# Fitting a minibinder to the β-strands of an oyster TRIM3

A surface built from β-strands poses a mixed chemical problem. Its nonpolar side chains offer places to pack, its free backbone groups need precisely placed hydrogen-bond partners, and the charged residues among them give up their water reluctantly. The site considered here, on tripartite motif-containing protein 3 (TRIM3) from the oyster family Ostreidae, has all these features.

Target sequence: MNLDICVADGHNNAIIVVNCAGKLRFRYTGIFNPIGIATDSQGRILAVEAPENRIHILDQDGQFLRYIDNCGLLTPWGLSVDNDDKLIVLRRDSGNVKKIQYCQ

Starting binder, 80 residues: SNFFPAFARADPAEMANRLEKLLEILIEETKDKKRKKKMKKVLKEFKKAKKKGASPGELLNYFAELGYNPAAYMQPRPRQ

Computed backbone of the complex, before any changes:
């Protein structure tokens, strides 16, 4: 059973993933100033690219899958994924919560 | 969120150690010397709290202090 940890390293424009031994598994560098980050039941990584008002979706190995950028995402900040793999987005300036279905 | 359920299934001491190593990596990758110095001070407090038995959830507060919000996930089954 392997549990990885991911973190948005906004100062270095990267997402960092470490393995169960605490060693770097990979860096994803196609993202500008990531802040909010979450994972889903399929091991996908979702991260807020706040300056661009969009969310990157990566597979478990850090390969880019797609953006979420057309669902009225103004000032996204916090992310979580619920038990149905729906994305919950907390907006920074409004405090509003938006729920997004990003899987089919 | 998915972070805490995944943490609950892992050994807390091992998870705390992995968080420590993650913070060390983030420090090593930080180029700004003033921020790096701040991060090293936070790591020192992180280590103190860990030694006192702080849970992985409590240790996440040190990451939040620096603007980080780590997430954990189980590696999925192989795609077949």
């Amino acid at each position: 059973m392997n549990l990885d940890i991911c973190v948005a390293d906004g100062h270095n424009n990267a997402i960092i993933v470490v393995n169960c031994a605490g060693k770097l598994r990979f860096r994803y560098t196609g993202i500008f100033n990531p802040i909010g980050i979450a994972t889903d039941s399929q091991g996908r990584i979702l991260a807020v690219e706040a300056p661009e008002n969009r969310i990157h979706i990566l597979d478990q190995d850090g390969q880019f899958l797609r953006y979420i950028d057309n669902c009225g995402l103004l000032t996204p900040w916090g992310l979580s994924v619920d038990n149905d793999d729906k994305l919950i987005v907390l907006r920074r300036d409004s405090g509003n919560v938006k729920k997004i279905q990003y899987c089919q | 969120s998915n972070f805490f359920p995944a943490f609950a299934r892992a050994d807390p001491a091992e998870m705390a150690n992995r968080l420590e190593k993650l913070l060390e990596i983030l420090i090593e990758e930080t180029k700004d010397k003033k921020r790096k110095k701040k991060m090293k001070k936070v790591l020192k407090e992180f280590k103190k709290a860990k030694k006192k038995g702080a849970s992985p959830g409590e240790l996440l507060n040190y990451f939040a202090e620096l603007g980080y919000n780590p997430a954990a996930y189980m590696q999925p089954r192989p795609r077949q």

The binder lays its second helix across the target's Ile5, Val7 and Val18. A loop carrying binder Tyr68 then leads into a short strand, residues 71 to 74, which pairs with the target's backbone at Asp4 and Cys6.

All structures and outcomes are computed rather than measured, with each change in binding reflecting how a structure prediction model rates the variant's interface. Every variant is made from, and compared with, the best design so far, called the baseline. Mutations are always in the binder.

## The helix face and surrounding loops

The first variant combines Ala10→Met and Leu26→Met, and predicted binding is essentially unchanged. Met26 rests against the target's Val7 and Asp9 as leucine does, while Met10 turns a glancing contact with target Leu3 into real packing. Methionine seems an adequate nonpolar substitute at 26, but the added contact brings no evident gain, and the baseline stays.

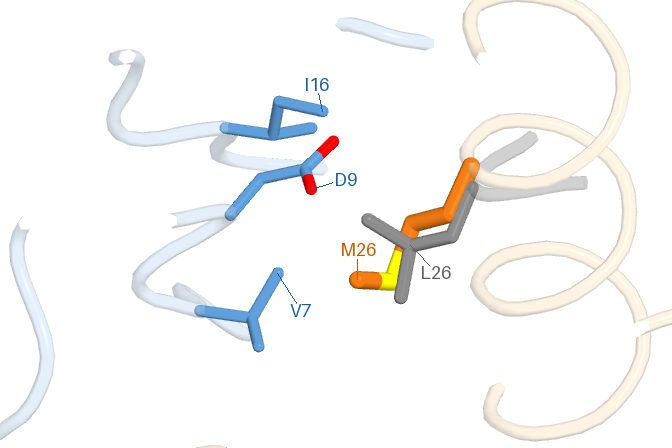
Leu26→Met beside target Val7, Asp9 and Ile16, with the old side chain gray, the new one orange and target residues blue, as in all the close-ups. Here and below, any dashes link polar atoms that lie close in one sampled model; the text counts only contacts that most of the models share.

Tyr68→Lys is predicted to impair binding. The tyrosine lies against target Val7 and Asp9, whereas the lysine variant cannot be placed on the target with confidence. A positive charge near an aspartate looks attractive on paper, but a thin, flexible chain is probably a poor replacement for the ring's broad packing surface. Tyr68 is retained.

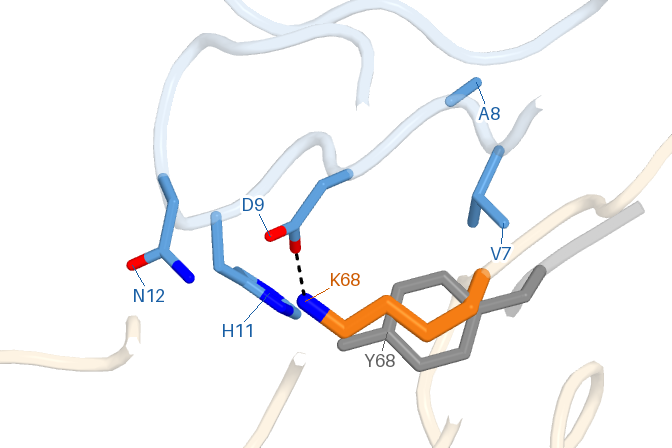
Tyr68→Lys with target Val7, Ala8, Asp9, His11 and Asn12.

Ser1→Glu is predicted to be harmless. The serine only grazes target Val81, and the glutamate finds no lasting partner. This end of the chain appears to contribute little, and the mutation is not kept.

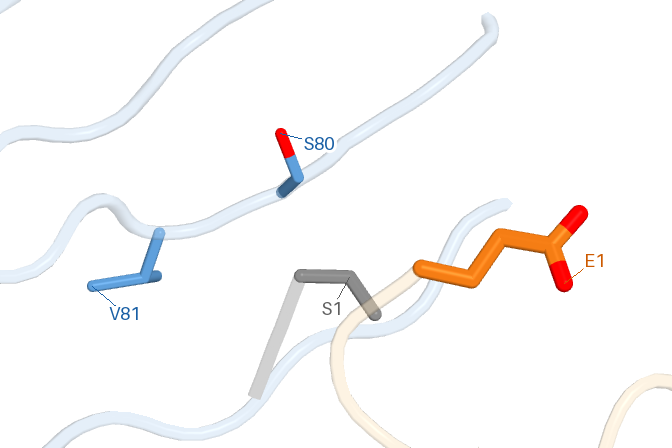
Ser1→Glu near target Ser80 and Val81.

For Ile25→Glu together with Tyr68→His, the predicted effect is negative. In the baseline, Ile25 sits at the edge of contact with target Ile16, Val18, Gly22 and Leu24, but the variant has no reliable bound arrangement to compare. Glutamate brings charge toward a nonpolar patch, and histidine offers Val7 a smaller, more polar ring. Either could be responsible, and both are dropped.

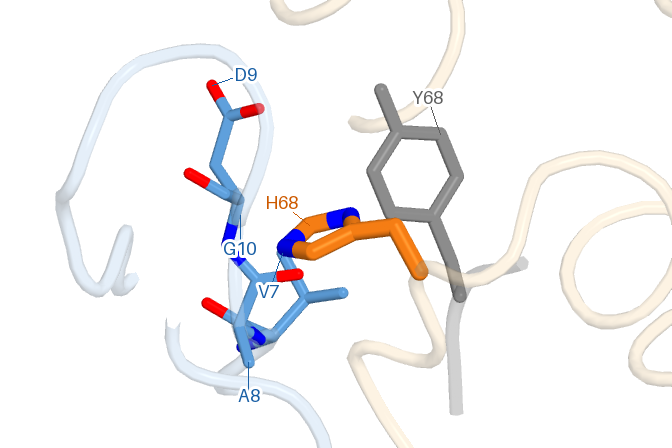
Tyr68→His, overlaid on the earlier design's pose, with target Val7, Ala8, Asp9 and Gly10.

Pairing Tyr68→Arg with Pro76→Met is predicted to diminish binding. This removes both the ring over target Val7 and Asp9 and the proline that lies against target Gln42, Gly43 and Gln60, and the modelled complex becomes uncertain. The result resembles that for lysine at 68, although the proline's share cannot be separated. The starting design remains the baseline.

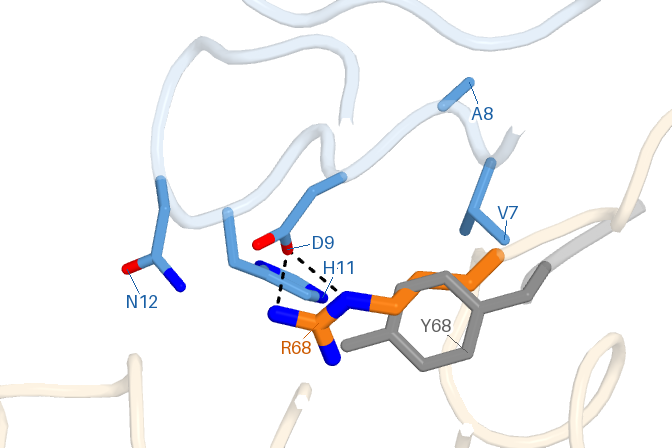
Tyr68→Arg with target Val7, Ala8, Asp9, His11 and Asn12.

## Polar contacts along the helices

Glu29→Gln with Arg35→Gln leaves predicted binding about where it was. Glu29 forms a salt bridge with target Arg27 but also sits near the like charge of target Asp9. Gln29 trades the bridge for a hydrogen bond and escapes the repulsion, effects that may cancel. Gln35 hydrogen-bonds to and packs against target His11, as the arginine does. Neither mutation is carried forward.

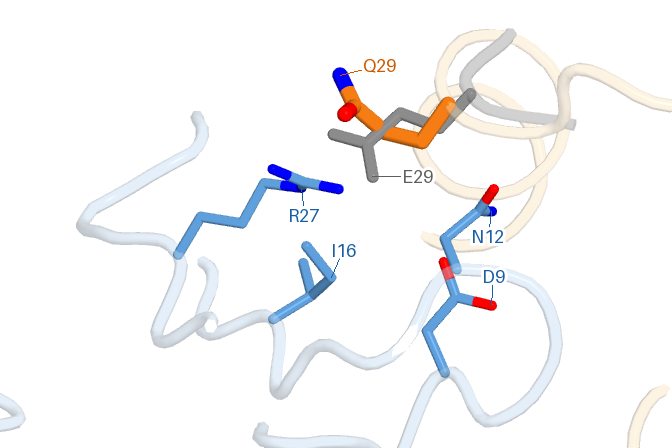
Glu29→Gln among target Asp9, Asn12, Ile16 and Arg27.

The combination of Arg18→Tyr and Leu26→Pro is predicted to be harmful. Arg18 hydrogen-bonds to the target backbone at Leu3 and Cys20 and packs against Ile5, while Leu26 covers target Val7. No trustworthy complex emerges for the variant. A rigid ring may not fit the arginine's place, but proline, which lacks a backbone NH, could equally disrupt the helix. Both are discarded.

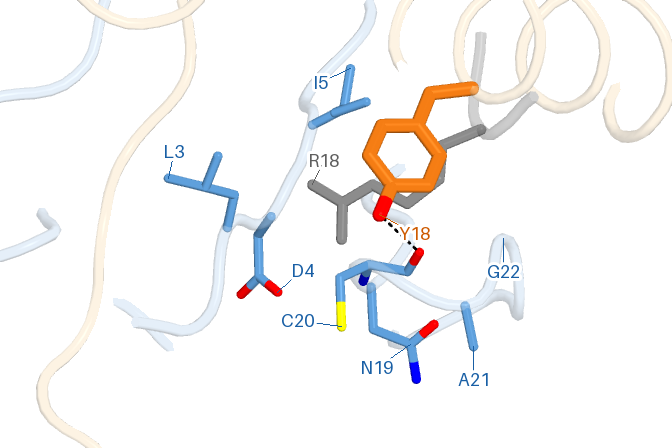
Arg18→Tyr beside target Leu3 to Ile5 and Asn19 to Gly22.

With Arg18→Trp and Tyr68→Leu, predicted binding is reduced. The arginine's backbone bonds and the tyrosine's contact with target Val7 and Asp9 are put at risk together, and the binder's position is again unresolved. Tryptophan may be too bulky, or leucine may lack the reach of a ring. The pair cannot distinguish these explanations, and the baseline holds.

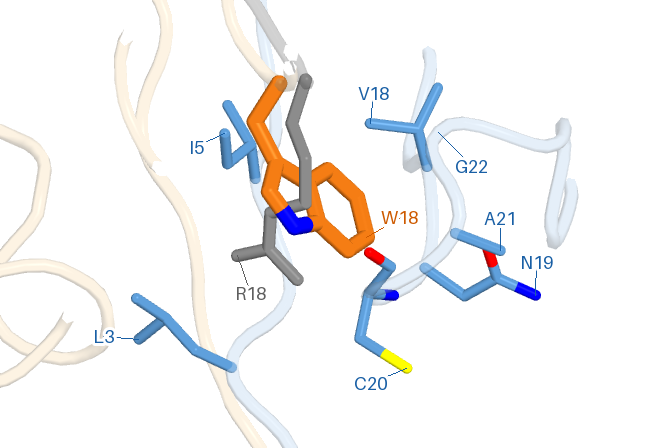
Arg18→Trp, overlaid on the earlier design's pose, with target Leu3, Ile5 and Val18 to Gly22.

## The paired strand and the helix beside it

Thr30→Ser with Gln75→Asn is predicted to improve binding. Ser30, like threonine, only brushes target Asn12. Asn75 preserves the glutamine's backbone pairing with target Asn2, along with its hydrogen bond and packing at target Asp4. Nearby, binder Tyr73 adds packing against target Val17 and Gln60, but this also occurs in the glutamine variant at 29 and 35 without benefit. The contacts therefore do not explain the gain or assign it to either mutation. Both enter the new baseline.

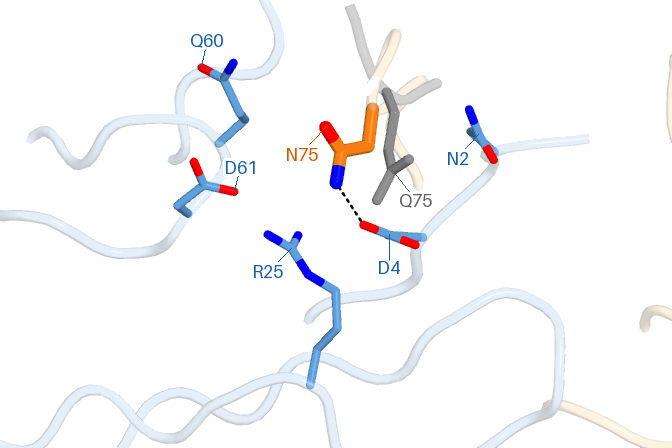
Gln75→Asn with target Asn2, Asp4, Arg25, Gln60 and Asp61.

Ala6→Val plus Leu22→Arg is predicted to impair binding severely. In the baseline, Ala6 touches target Leu3 and Leu22 nestles against target Val7 and Val18, whereas the variant finds no convincing placement. Burying a charge against valines is costly, which makes the arginine the likelier cause, though crowding by Val6 cannot be excluded. Neither is kept.

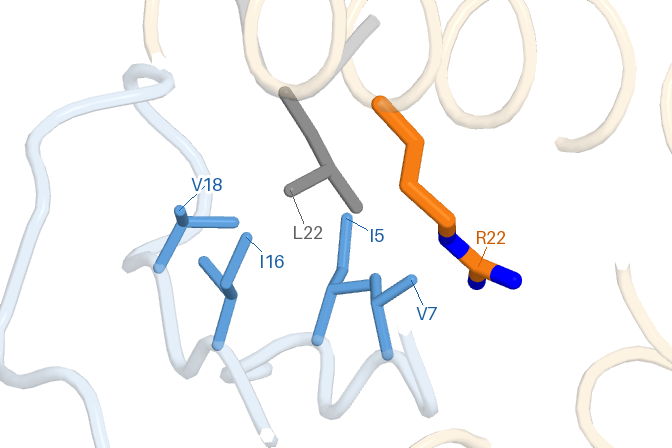
Leu22→Arg facing target Ile5, Val7, Ile16 and Val18.

Tyr73→Ala has a negative predicted effect. The tyrosine packs among target Asp4, Cys6, Val17, Thr39, Gly43, Ile45 and Gln60, and hydrogen-bonds to Arg25 and the Gln60 backbone. Alanine preserves the strand pairing with Asp4 but packs only against Thr39. The backbone link alone apparently cannot make up for an emptied pocket, so Tyr73 stays.

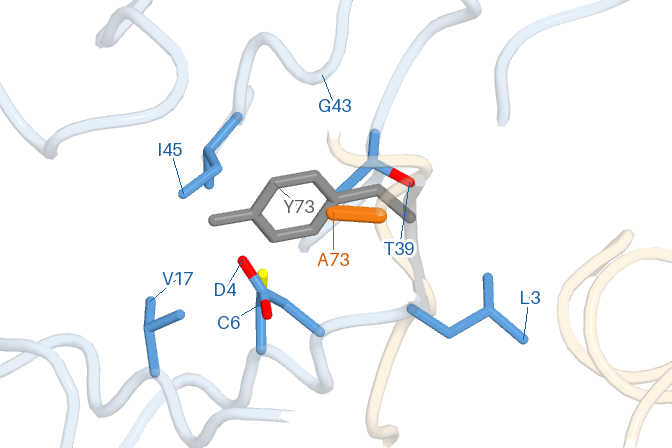
Tyr73→Ala with target Leu3, Asp4, Cys6, Val17, Thr39, Gly43 and Ile45.

Arg18→Gln is predicted to boost binding greatly. Glutamine maintains the hydrogen bond to the target's Leu3 backbone and the packing on Ile5 and Cys20, while its other backbone partner shifts from Cys20 to Asn19. Binder Leu19 now meets target Ile5 and binder Ala71 meets target Ala38, although binder Lys21 loses a hydrogen bond to the target's Ala21 backbone.

A plausible reading is that a shorter, neutral amide satisfies the target backbone without burying a charge and lets the helix settle more snugly. That would also fit the results with bulky tyrosine and tryptophan, though both had accompanying mutations. Gln18 joins the baseline.

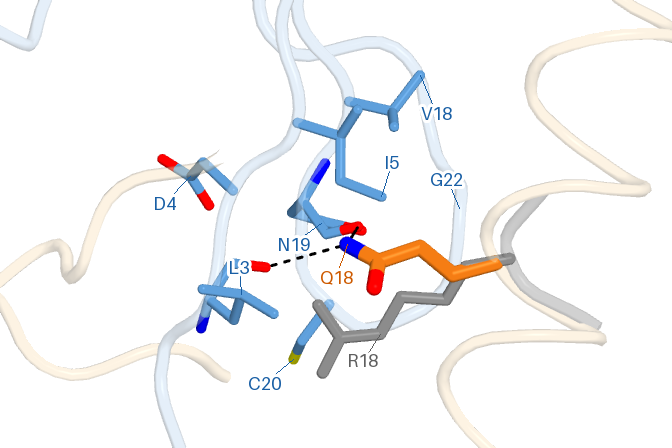
Arg18→Gln with target Leu3 to Ile5, Val18 to Cys20, and Gly22.

Met74→Phe with Arg77→His makes little difference to predicted binding. Phe74 still contacts target Met1 but gives up Leu3. His77 loses the arginine's salt bridge to target Asp61 and its backbone hydrogen bond to target Asn2, and merely skims Gln60. These peripheral interactions seem dispensable, perhaps because water competes well for exposed charges. The baseline is unchanged.

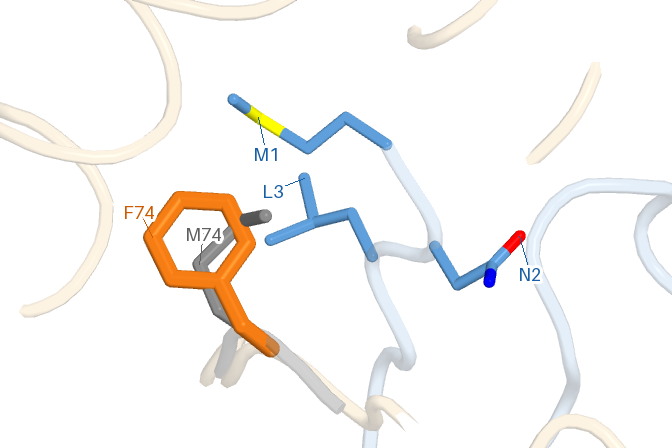
Met74→Phe beside target Met1, Asn2 and Leu3.

The predicted effect of Arg9→Tyr is neutral. The ring packs against target Met1, which the arginine hardly reaches. A chain's first residue is often mobile, so extra contact there may be worth little. The mutation is not adopted.

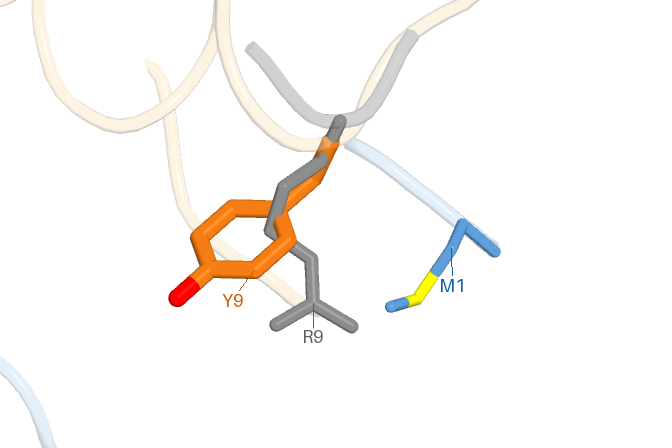
Arg9→Tyr next to target Met1.

Leu22→Asn is predicted to be very harmful. Leucine's packing against target Val7 and Val18 gives way to a complex with no dependable geometry. Asparagine is close to leucine in size, so polarity is the probable problem, since valine side chains offer an amide no hydrogen bonds. This single mutation supports the earlier suspicion about arginine here, and Leu22 remains.

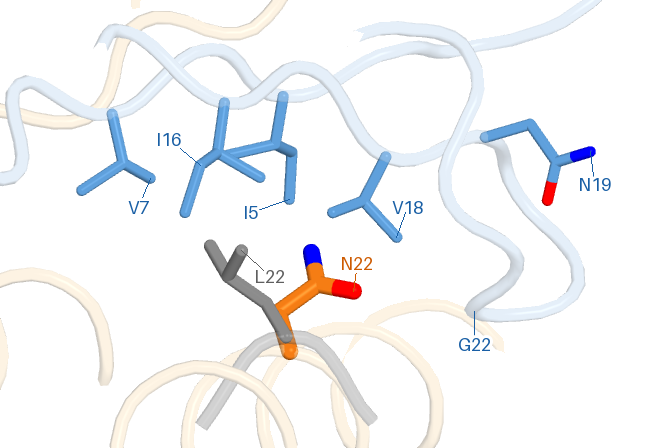
Leu22→Asn with target Ile5, Val7, Ile16, Val18, Asn19 and Gly22.

## The rim and the nonpolar patches

With Phe3→Met and Glu29→Asp, predicted binding is improved. Met3 takes over the phenylalanine's packing on target Ile5. Asp29 keeps the salt bridge to target Arg27 and the backbone hydrogen bond to target Asn12, though it lies close to the like charge of Asp9. Binder Leu22 extends its contact to target Ile16, while binder Met15 loses touch with target Leu3. A subtle repacking may be responsible, but neither mutation can be credited alone. Both pass into the baseline.

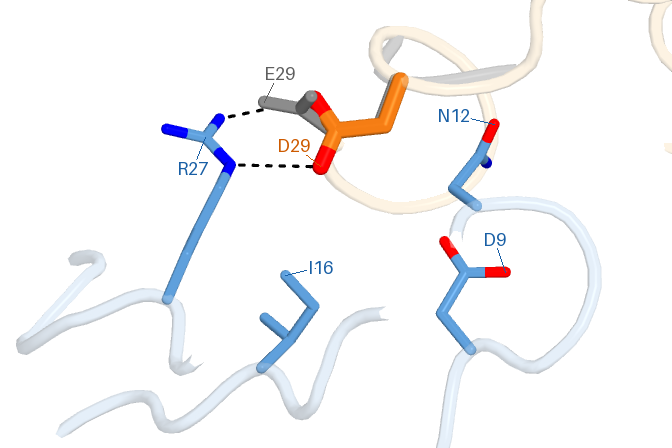
Glu29→Asp among target Asp9, Asn12, Ile16 and Arg27.

Lys31→Gly with Tyr73→Met is predicted to be harmless overall. Position 31 stays at the margin of target Asn12. Met73 lacks the tyrosine's side-chain hydrogen bonds, yet keeps the strand pairing and packs against target Asp4, Cys6, Val17, Thr39, Ile45 and Gln60. Some neighbouring contacts lapse, including the backbone link from binder Asn75 to target Asn2. Set beside the alanine result, this suggests that filling the pocket matters more than supplying a hydroxyl. The baseline keeps Lys31 and Tyr73.

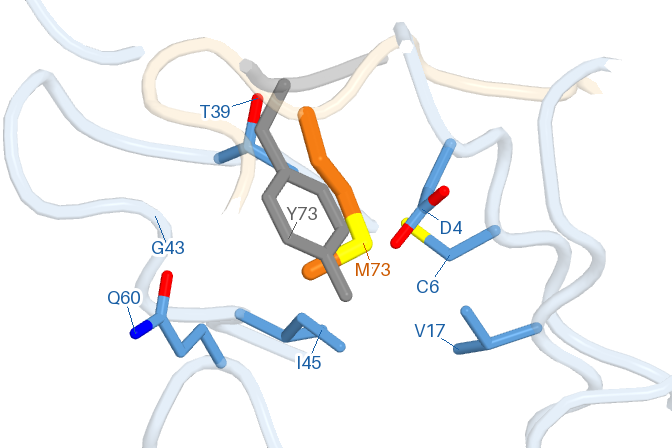
Tyr73→Met with target Asp4, Cys6, Val17, Thr39, Gly43, Ile45 and Gln60.

For Leu22→Ile and Pro76→Ala, predicted binding holds steady. Isoleucine still covers target Val7 and Val18 and exchanges Ile16 for Ile5, with binder Ile25 picking up the Ile16 contact. Ala76 replaces the proline's packing on target Gln60 with a backbone hydrogen bond. Position 22 thus seems to tolerate a change of shape if it stays nonpolar. With no gain, the pair is set aside.

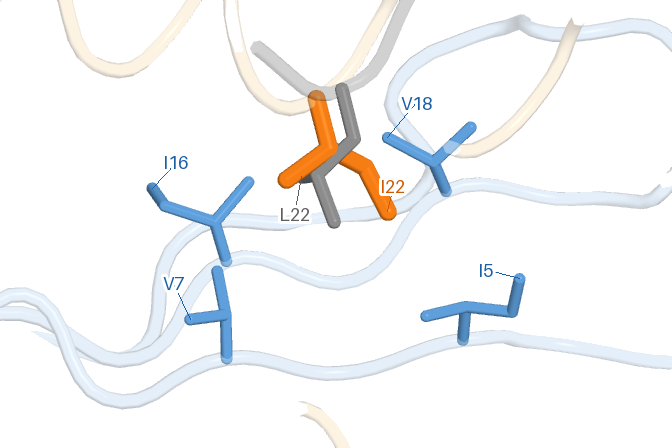
Leu22→Ile facing target Ile5, Val7, Ile16 and Val18.

Asn69→His has no appreciable predicted effect. Both side chains make only faint contact with target Val7 and Ile37, so this position probably matters much less than its neighbour Tyr68. Asn69 is retained.

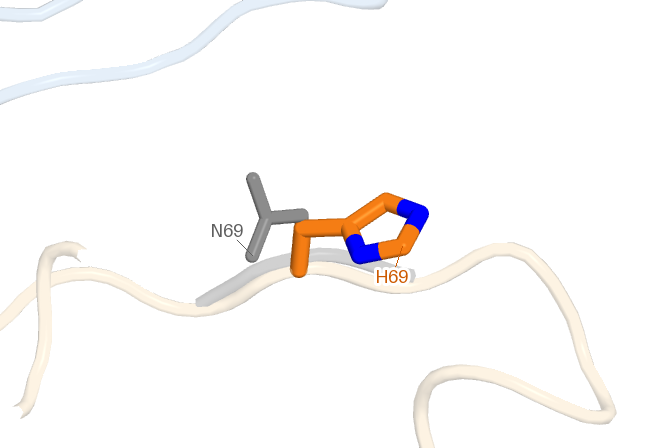
Asn69→His, with no target residue near enough to be drawn.

## What this target wants from a binder

The best design carries Phe3→Met, Arg18→Gln, Glu29→Asp, Thr30→Ser and Gln75→Asn. Its interface is modelled with confidence, and its predicted binding is greatly improved over the start.

Final binder: SNMFPAFARADPAEMANQLEKLLEILIEDSKDKKRKKKMKKVLKEFKKAKKKGASPGELLNYFAELGYNPAAYMNPRPRQ

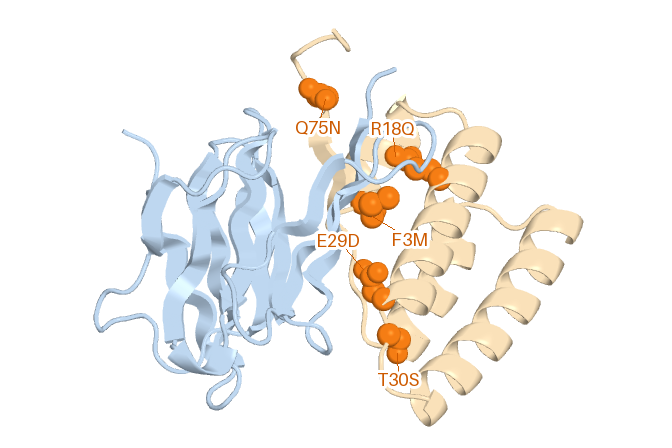
The whole final complex, with the target pale blue, the binder pale orange and the side chains that differ from the start as orange spheres.

The predictions favor a nonpolar helix face over target Ile5, Val7, Ile16 and Val18. Binder position 22 is especially sensitive and suits leucine or isoleucine, while 26 accepts leucine or methionine. At 18, the preferred residue is glutamine, whose neutral amide bonds to the target backbone and gives the clearest single predicted gain. Tyrosine is favored at 68, over target Val7 and Asp9, although only lysine is tested there in isolation.

The binder's strand should stay paired with target Asp4 and Cys6, with a large side chain at 73, tyrosine or methionine, filling the pocket by target Val17, Thr39 and Ile45. Met3 with Asp29, and Ser30 with Asn75, are favored as pairs.

The predictions argue against polar or charged residues at 22, lysine at 68 and a very small side chain at 73. Less certainly, they also disfavor bulky rings at 18, charge at 25 and proline at 26. The substitutions tried at binder positions 1, 9, 10, 31, 35, 69, 74 and 77 barely move predicted binding, so the effort is better spent on central packing and on satisfying the target's backbone.